The target is a Se/S carrier protein-like domain-containing protein from Eubacteriales, and the sequence used may be a single domain of it. The binding site is largely helical, with adjoining loops, and mixes basic side chains with hydrophobic surface.

Target sequence: MNFFVINAKSMTQAEKARLYLARSGIKSVVMRTTGRSGCTFSLKIFGEKGTVCPLLSRVGISCDIPR

Starting antibody Fv: VH: QVQLVQSGAEVKKPGASVKVSCKASGYTFTNNDINWVRQATGQGLEWMGGMEPEQGLTGYAQKFQGRVTMTTNTAISTAYMELSSLRSEDTAVYYCVRAVVFLRGGTLIDYFDPWGQGTLVTVSS VL: QSVLTQPPSASGTPGQRVTISCSGSSSNIGRYTVSWYQQLPGTAPKLLIYSNNKRPSGVPDRFSGSKSGTSASLAIGGLQSEDEADYYCAALDSSLNSEEVFGGGTRLTVL

Binder residues are marked HC (heavy chain) or LC (light chain), and unmarked residues belong to the target. Numbering is sequential along each chain. All structures and outcomes are computed predictions of interface quality, untested by experiment.

In the starting model, HC D33 and HC E52 form salt bridges with R23, while HC D110 and LC E100 pair with R58. CDR-H2 covers the surface around Y20 and V59, and CDR-H3 reaches I26, T51 and L55.

## Candidate 1

HC E52L and HC L57M alter CDR-H2, where the glutamate contacts Y20 and R23 and the leucine rests against K16, Y20, V59 and I61. The modelled interaction gets weaker than in the starting design. No reliable pose emerges, so loss of the charge opposite R23 is only a plausible cause.

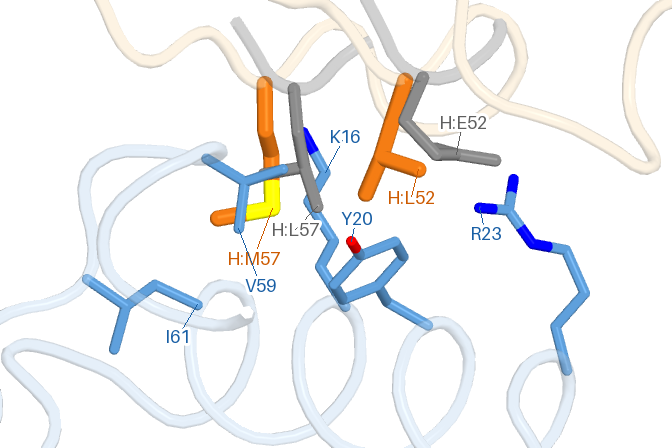
HC L57M and HC E52L are shown with old side chains in gray, new ones in orange, and target K16, Y20, R23, V59 and I61 in blue. Each close-up shows one of several predicted models, with close polar atoms joined by dashes; the discussion ignores those that don't recur across predictions.

## Candidate 2

HC F102Y adds a hydroxyl to a CDR-H3 ring that only grazes S24. The prediction is essentially unchanged, and the replacement is not kept. Tyrosine makes the same marginal contact, suggesting that the hydroxyl finds no useful partner.

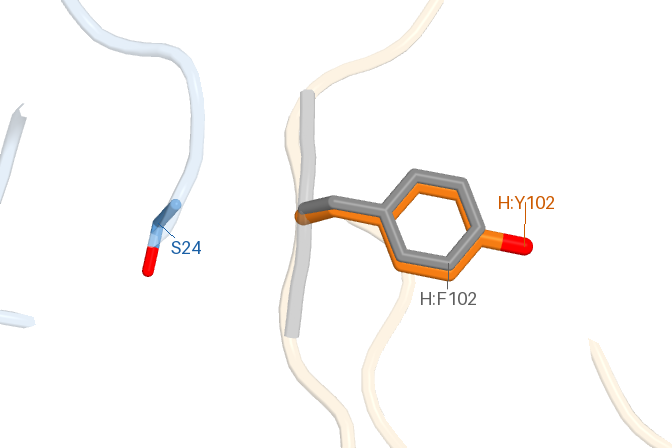
HC F102Y is shown beside target S24.

## Candidate 3

HC P53L in CDR-H2 accompanies HC F102Y and HC L108W in CDR-H3. The proline and phenylalanine brush R23 and S24 respectively, while the leucine lies against T51 and L55. This candidate comes out far behind in the prediction, and its placement is uncertain. Since HC F102Y alone is neutral, suspicion falls on the bulky tryptophan or the loss of proline's backbone constraint.

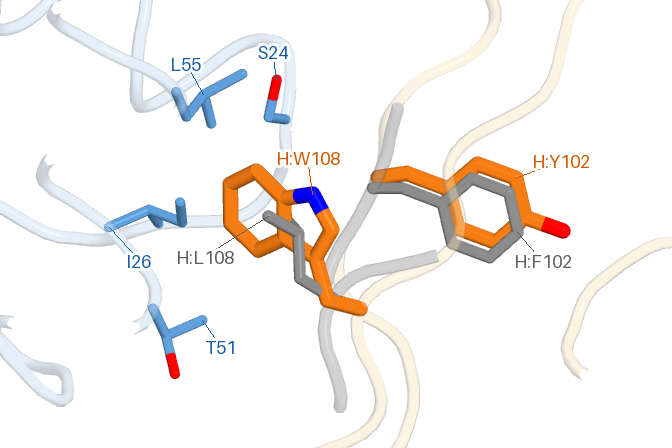
HC L108W and HC F102Y are overlaid on the earlier pose, with target S24, I26, T51 and L55.

## Candidate 4

HC D33W in CDR-H1 and HC E52Y in CDR-H2 put aromatic rings in place of acids that contact Y20 and R23. The modelled interaction gets much weaker, with no dependable pose. The rings cannot supply the charge that complements R23 and may also crowd Y20.

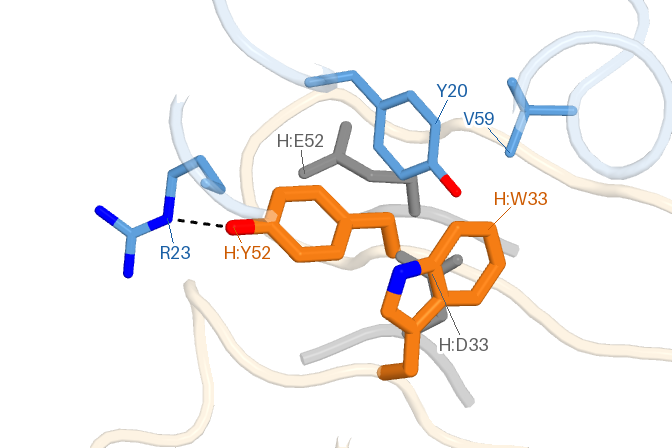
HC D33W and HC E52Y appear with target Y20, R23 and V59.

## Candidate 5

The replacements are HC N31Y, LC Y32E and LC N97L. The asparagines hydrogen-bond through their backbones to R23 and S57 respectively, while the tyrosine bonds to the G50 backbone and touches T51 and P54. The prediction puts this candidate far behind the running best. It cannot be placed reliably, so the cause is unresolved, although losing the tyrosine's packing may contribute.

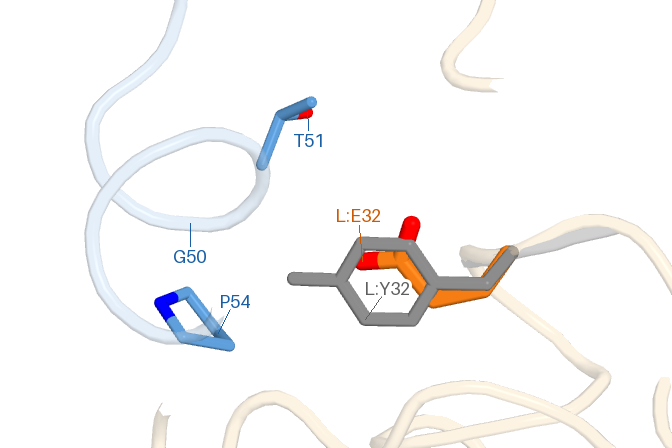
LC Y32E is superimposed on the earlier pose near target G50, T51 and P54.

## Candidate 6

HC N32E, HC D33Y and HC Q55D are made together. The asparagine skims R23, the aspartate engages Y20 and R23, and the CDR-H2 glutamine contacts K16 and L19. A much weaker modelled interaction results, without a trustworthy pose. As in candidate 4, a ring at HC 33 may fit poorly, but neither candidate isolates that change.

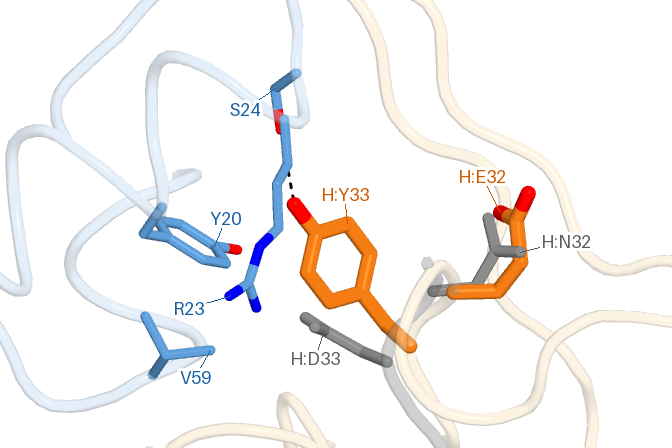
HC D33Y and HC N32E are drawn with target Y20, R23, S24 and V59.

## Candidate 7

HC D33Q changes the aspartate facing Y20 and R23, and HC V101Q changes a CDR-H3 valine lying against L55. The pair comes out ahead in the prediction and becomes the running best.

HC Q33 keeps the hydrogen bond to Y20 but loses the salt bridge, while HC E54 now pairs with R23, possibly compensating. HC Q101 still touches L55. Nearby, HC L108 shifts from T51 to P54, and HC L103 gains T51 but loses its backbone bond to S24. Neither replacement can be credited alone.

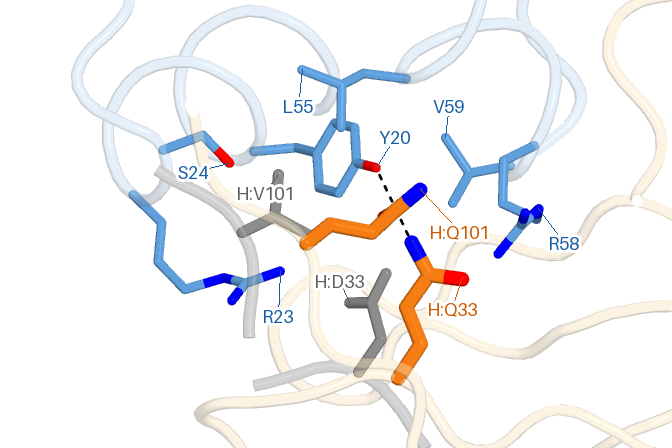
HC D33Q and HC V101Q are shown among target Y20, R23, L55 and R58.

## Candidate 8

HC T58I replaces a CDR-H2 threonine whose backbone bonds to that of G60. The modelled interaction gets stronger, and the replacement is carried forward. The bond now runs to the V59 backbone, so isoleucine probably acts by adjusting how the loop sits.

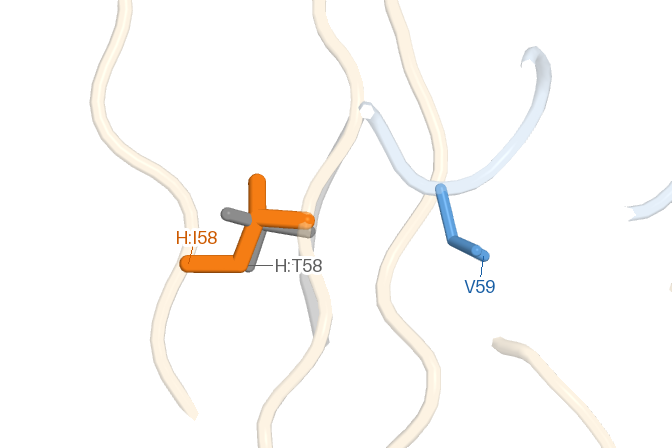
HC T58I appears next to target V59.

## Candidate 9

HC L57E is combined with LC L92P in CDR-L3. The HC leucine covers K16, Y20, V59 and I61, whereas the LC leucine only just reaches P54 and R58. The candidate falls far behind in the prediction and has no well-defined pose. Burying a charge on largely hydrophobic surface is a likely cost, and proline may distort its loop.

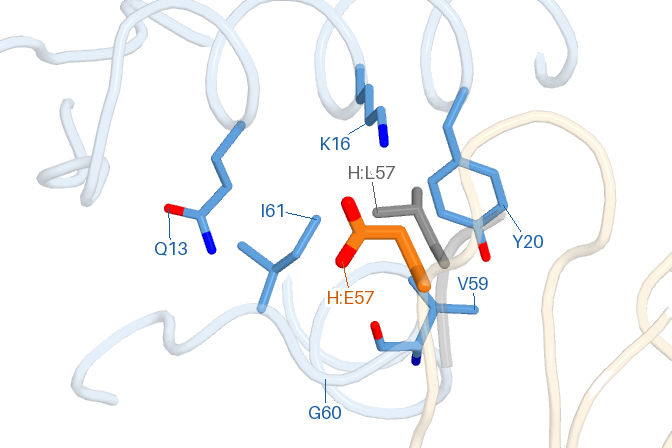
HC L57E is placed on the earlier pose among target K16, Y20, V59 and I61.

## Candidate 10

HC Q33D restores the starting aspartate, alongside LC Y32Q in CDR-L1 and LC E99S in CDR-L3. Beforehand, HC Q33 bonds to Y20, LC Y32 contacts the G50 backbone and P54, and LC E99 has no consistent partner. The modelled interaction gets stronger, and all three replacements enter the running best.

HC D33 bonds to and packs against Y20, and takes back the R23 salt bridge from HC E54. LC Q32 hydrogen-bonds to the G50 and T51 backbones. LC S99 nestles against S57 and R58, bonding to the latter's backbone, and HC L103 regains its bond to S24. Better polar pairing probably explains the gain, although the individual contributions are unknown.

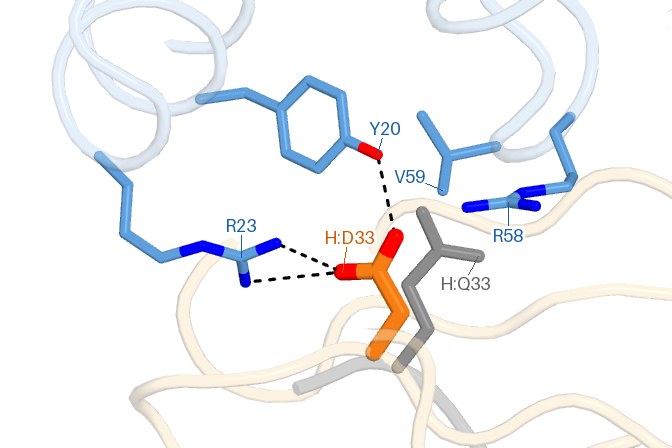
HC Q33D is drawn with target Y20, R23, R58 and V59.

## Candidate 11

HC Q55E adds a negative charge at a residue that leans on K16 and L19 and bonds to K16 through its own backbone. It comes out behind in the prediction. The contacts are unchanged and do not explain this. No salt bridge to K16 appears, so the acid may lose solvation without compensation.

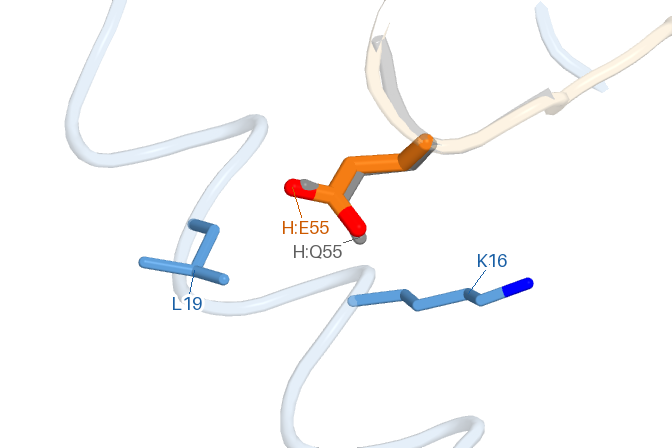
HC Q55E is shown beside target K16 and L19.

## Candidate 12

HC D33K reverses the charge facing Y20 and R23, and LC L92I reshapes a leucine that now packs against P54, L55 and R58. The modelled interaction gets much weaker. Lysine keeps the Y20 contacts but sits near the positive R58, and both HC 33 and HC E52 lose their bridges to R23, although HC E54 gains one. Isoleucine merely brushes P54 and R58. Repulsion and looser packing may both contribute.

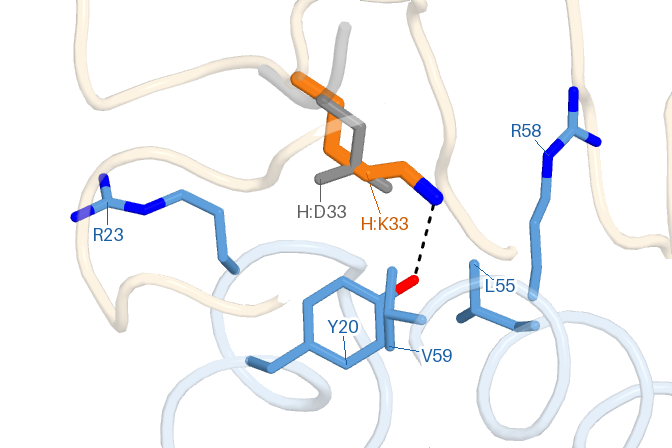
HC D33K appears among target Y20, R23, L55, R58 and V59.

## Candidate 13

HC L103Q and HC D110N in CDR-H3 accompany LC S98T. The leucine has a backbone bond to S24 and touches G25 and I26, the aspartate pairs with R58, and the serine makes no lasting contact. The prediction places this candidate behind the running best. HC Q103 loses G25, HC N110 offers R58 only a hydrogen bond, and LC T98 stays unengaged. LC S99 also loses its bond to R58. The missing salt bridge is a likely contributor.

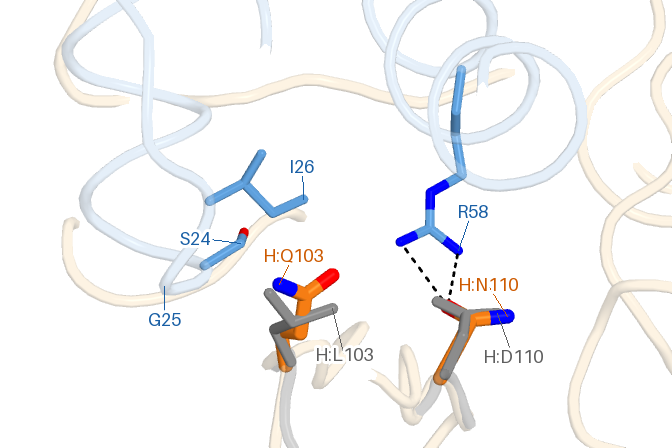
HC L103Q and HC D110N are shown with target S24, G25, I26 and R58.

## Candidate 14

HC G59S adds a side chain to a CDR-H2 glycine that skims S57 through G60, and HC L103F enlarges the leucine beside S24, G25 and I26. Together they weaken the modelled interaction. Serine bonds to the S57 backbone and touches R58 and V59, but phenylalanine loses G25, HC L57 loses K16 and HC L108 loses T51. The added bulk may displace neighbouring packing.

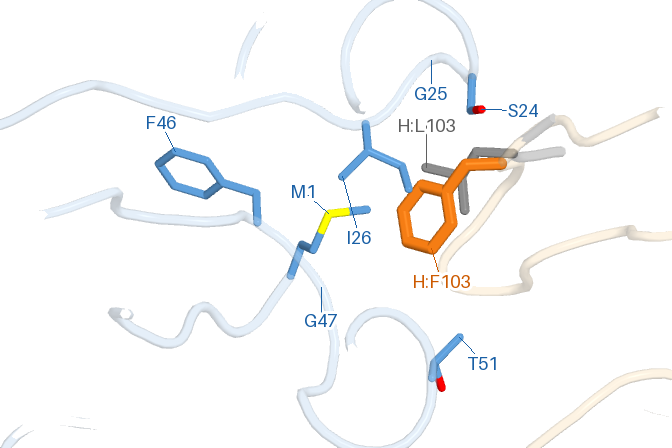
HC L103F is drawn near target S24, G25, I26 and T51.

## Candidate 15

HC I58E and HC G59E place adjacent acids where the isoleucine bonds to the V59 backbone and the glycine lightly touches S57 through G60. This candidate comes out far behind in the prediction. The backbone bond survives and HC E59 meets R58, V59 and G60, but LC S99 loses its S57 packing and its bond to R58. Crowding and partly buried charge are plausible causes.

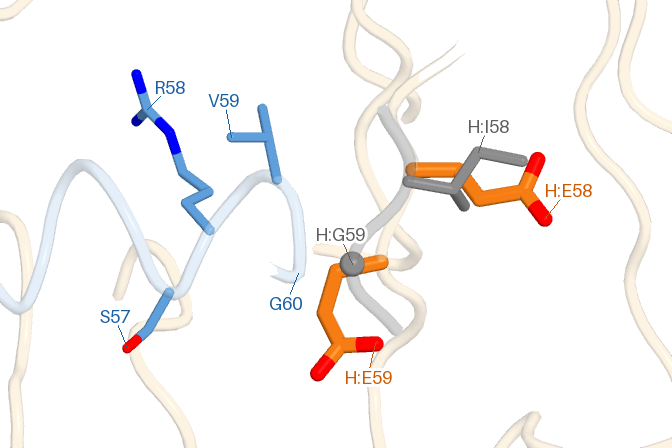
HC G59E and HC I58E appear with target S57, R58, V59 and G60.

## Final design and predicted preferences

Candidate 10 is the best overall, with a far stronger modelled interaction than the starting design. It carries HC T58I, HC V101Q, LC Y32Q and LC E99S, of which only HC T58I is tested alone.

Final sequence: VH: QVQLVQSGAEVKKPGASVKVSCKASGYTFTNNDINWVRQATGQGLEWMGGMEPEQGLIGYAQKFQGRVTMTTNTAISTAYMELSSLRSEDTAVYYCVRAVQFLRGGTLIDYFDPWGQGTLVTVSS VL: QSVLTQPPSASGTPGQRVTISCSGSSSNIGRQTVSWYQQLPGTAPKLLIYSNNKRPSGVPDRFSGSKSGTSASLAIGGLQSEDEADYYCAALDSSLNSSEVFGGGTRLTVL

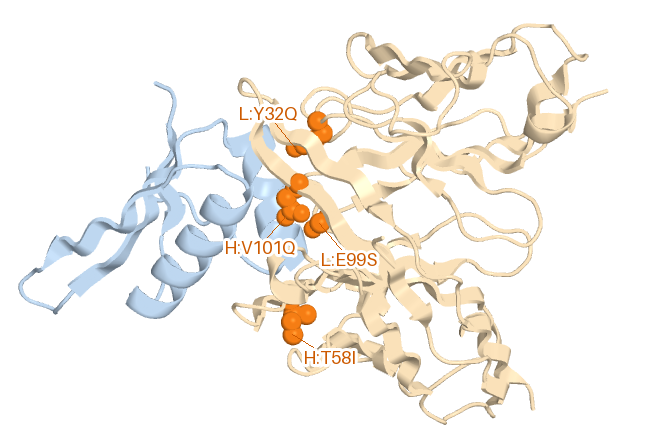
The final complex shows the target in pale blue, the binder in pale orange, and side chains that differ from the start as orange spheres.

The predictions favor acids opposite the target's arginines: HC D33 and HC E52 for R23, and HC D110 and LC E100 for R58. Glutamine is also tolerated at HC 33, in a model where HC E54 pairs with R23. Hydrophobic packing comes from HC L57 around Y20, V59 and I61, HC L103 at I26, HC L108 and LC L92 around L55, and framework HC W47 against R58.

Neutral polar side chains appear to suit the target's exposed backbone, with LC Q32 at G50 and T51 and LC S99 at R58. HC Q101 bonds to Y20 while touching L55. The models also prefer isoleucine to threonine at HC 58, and glutamine to glutamate at HC 55.

Mostly on the evidence of combined replacements, the predictions disfavor aromatic or positive residues at HC 33, removal of the acids at HC 52 and HC 110, and extra bulk at HC 59, HC 103 or HC 108. Despite the basic site, they also disfavor new acids at HC 57 through HC 59, suggesting that negative charge belongs where it can form a salt bridge.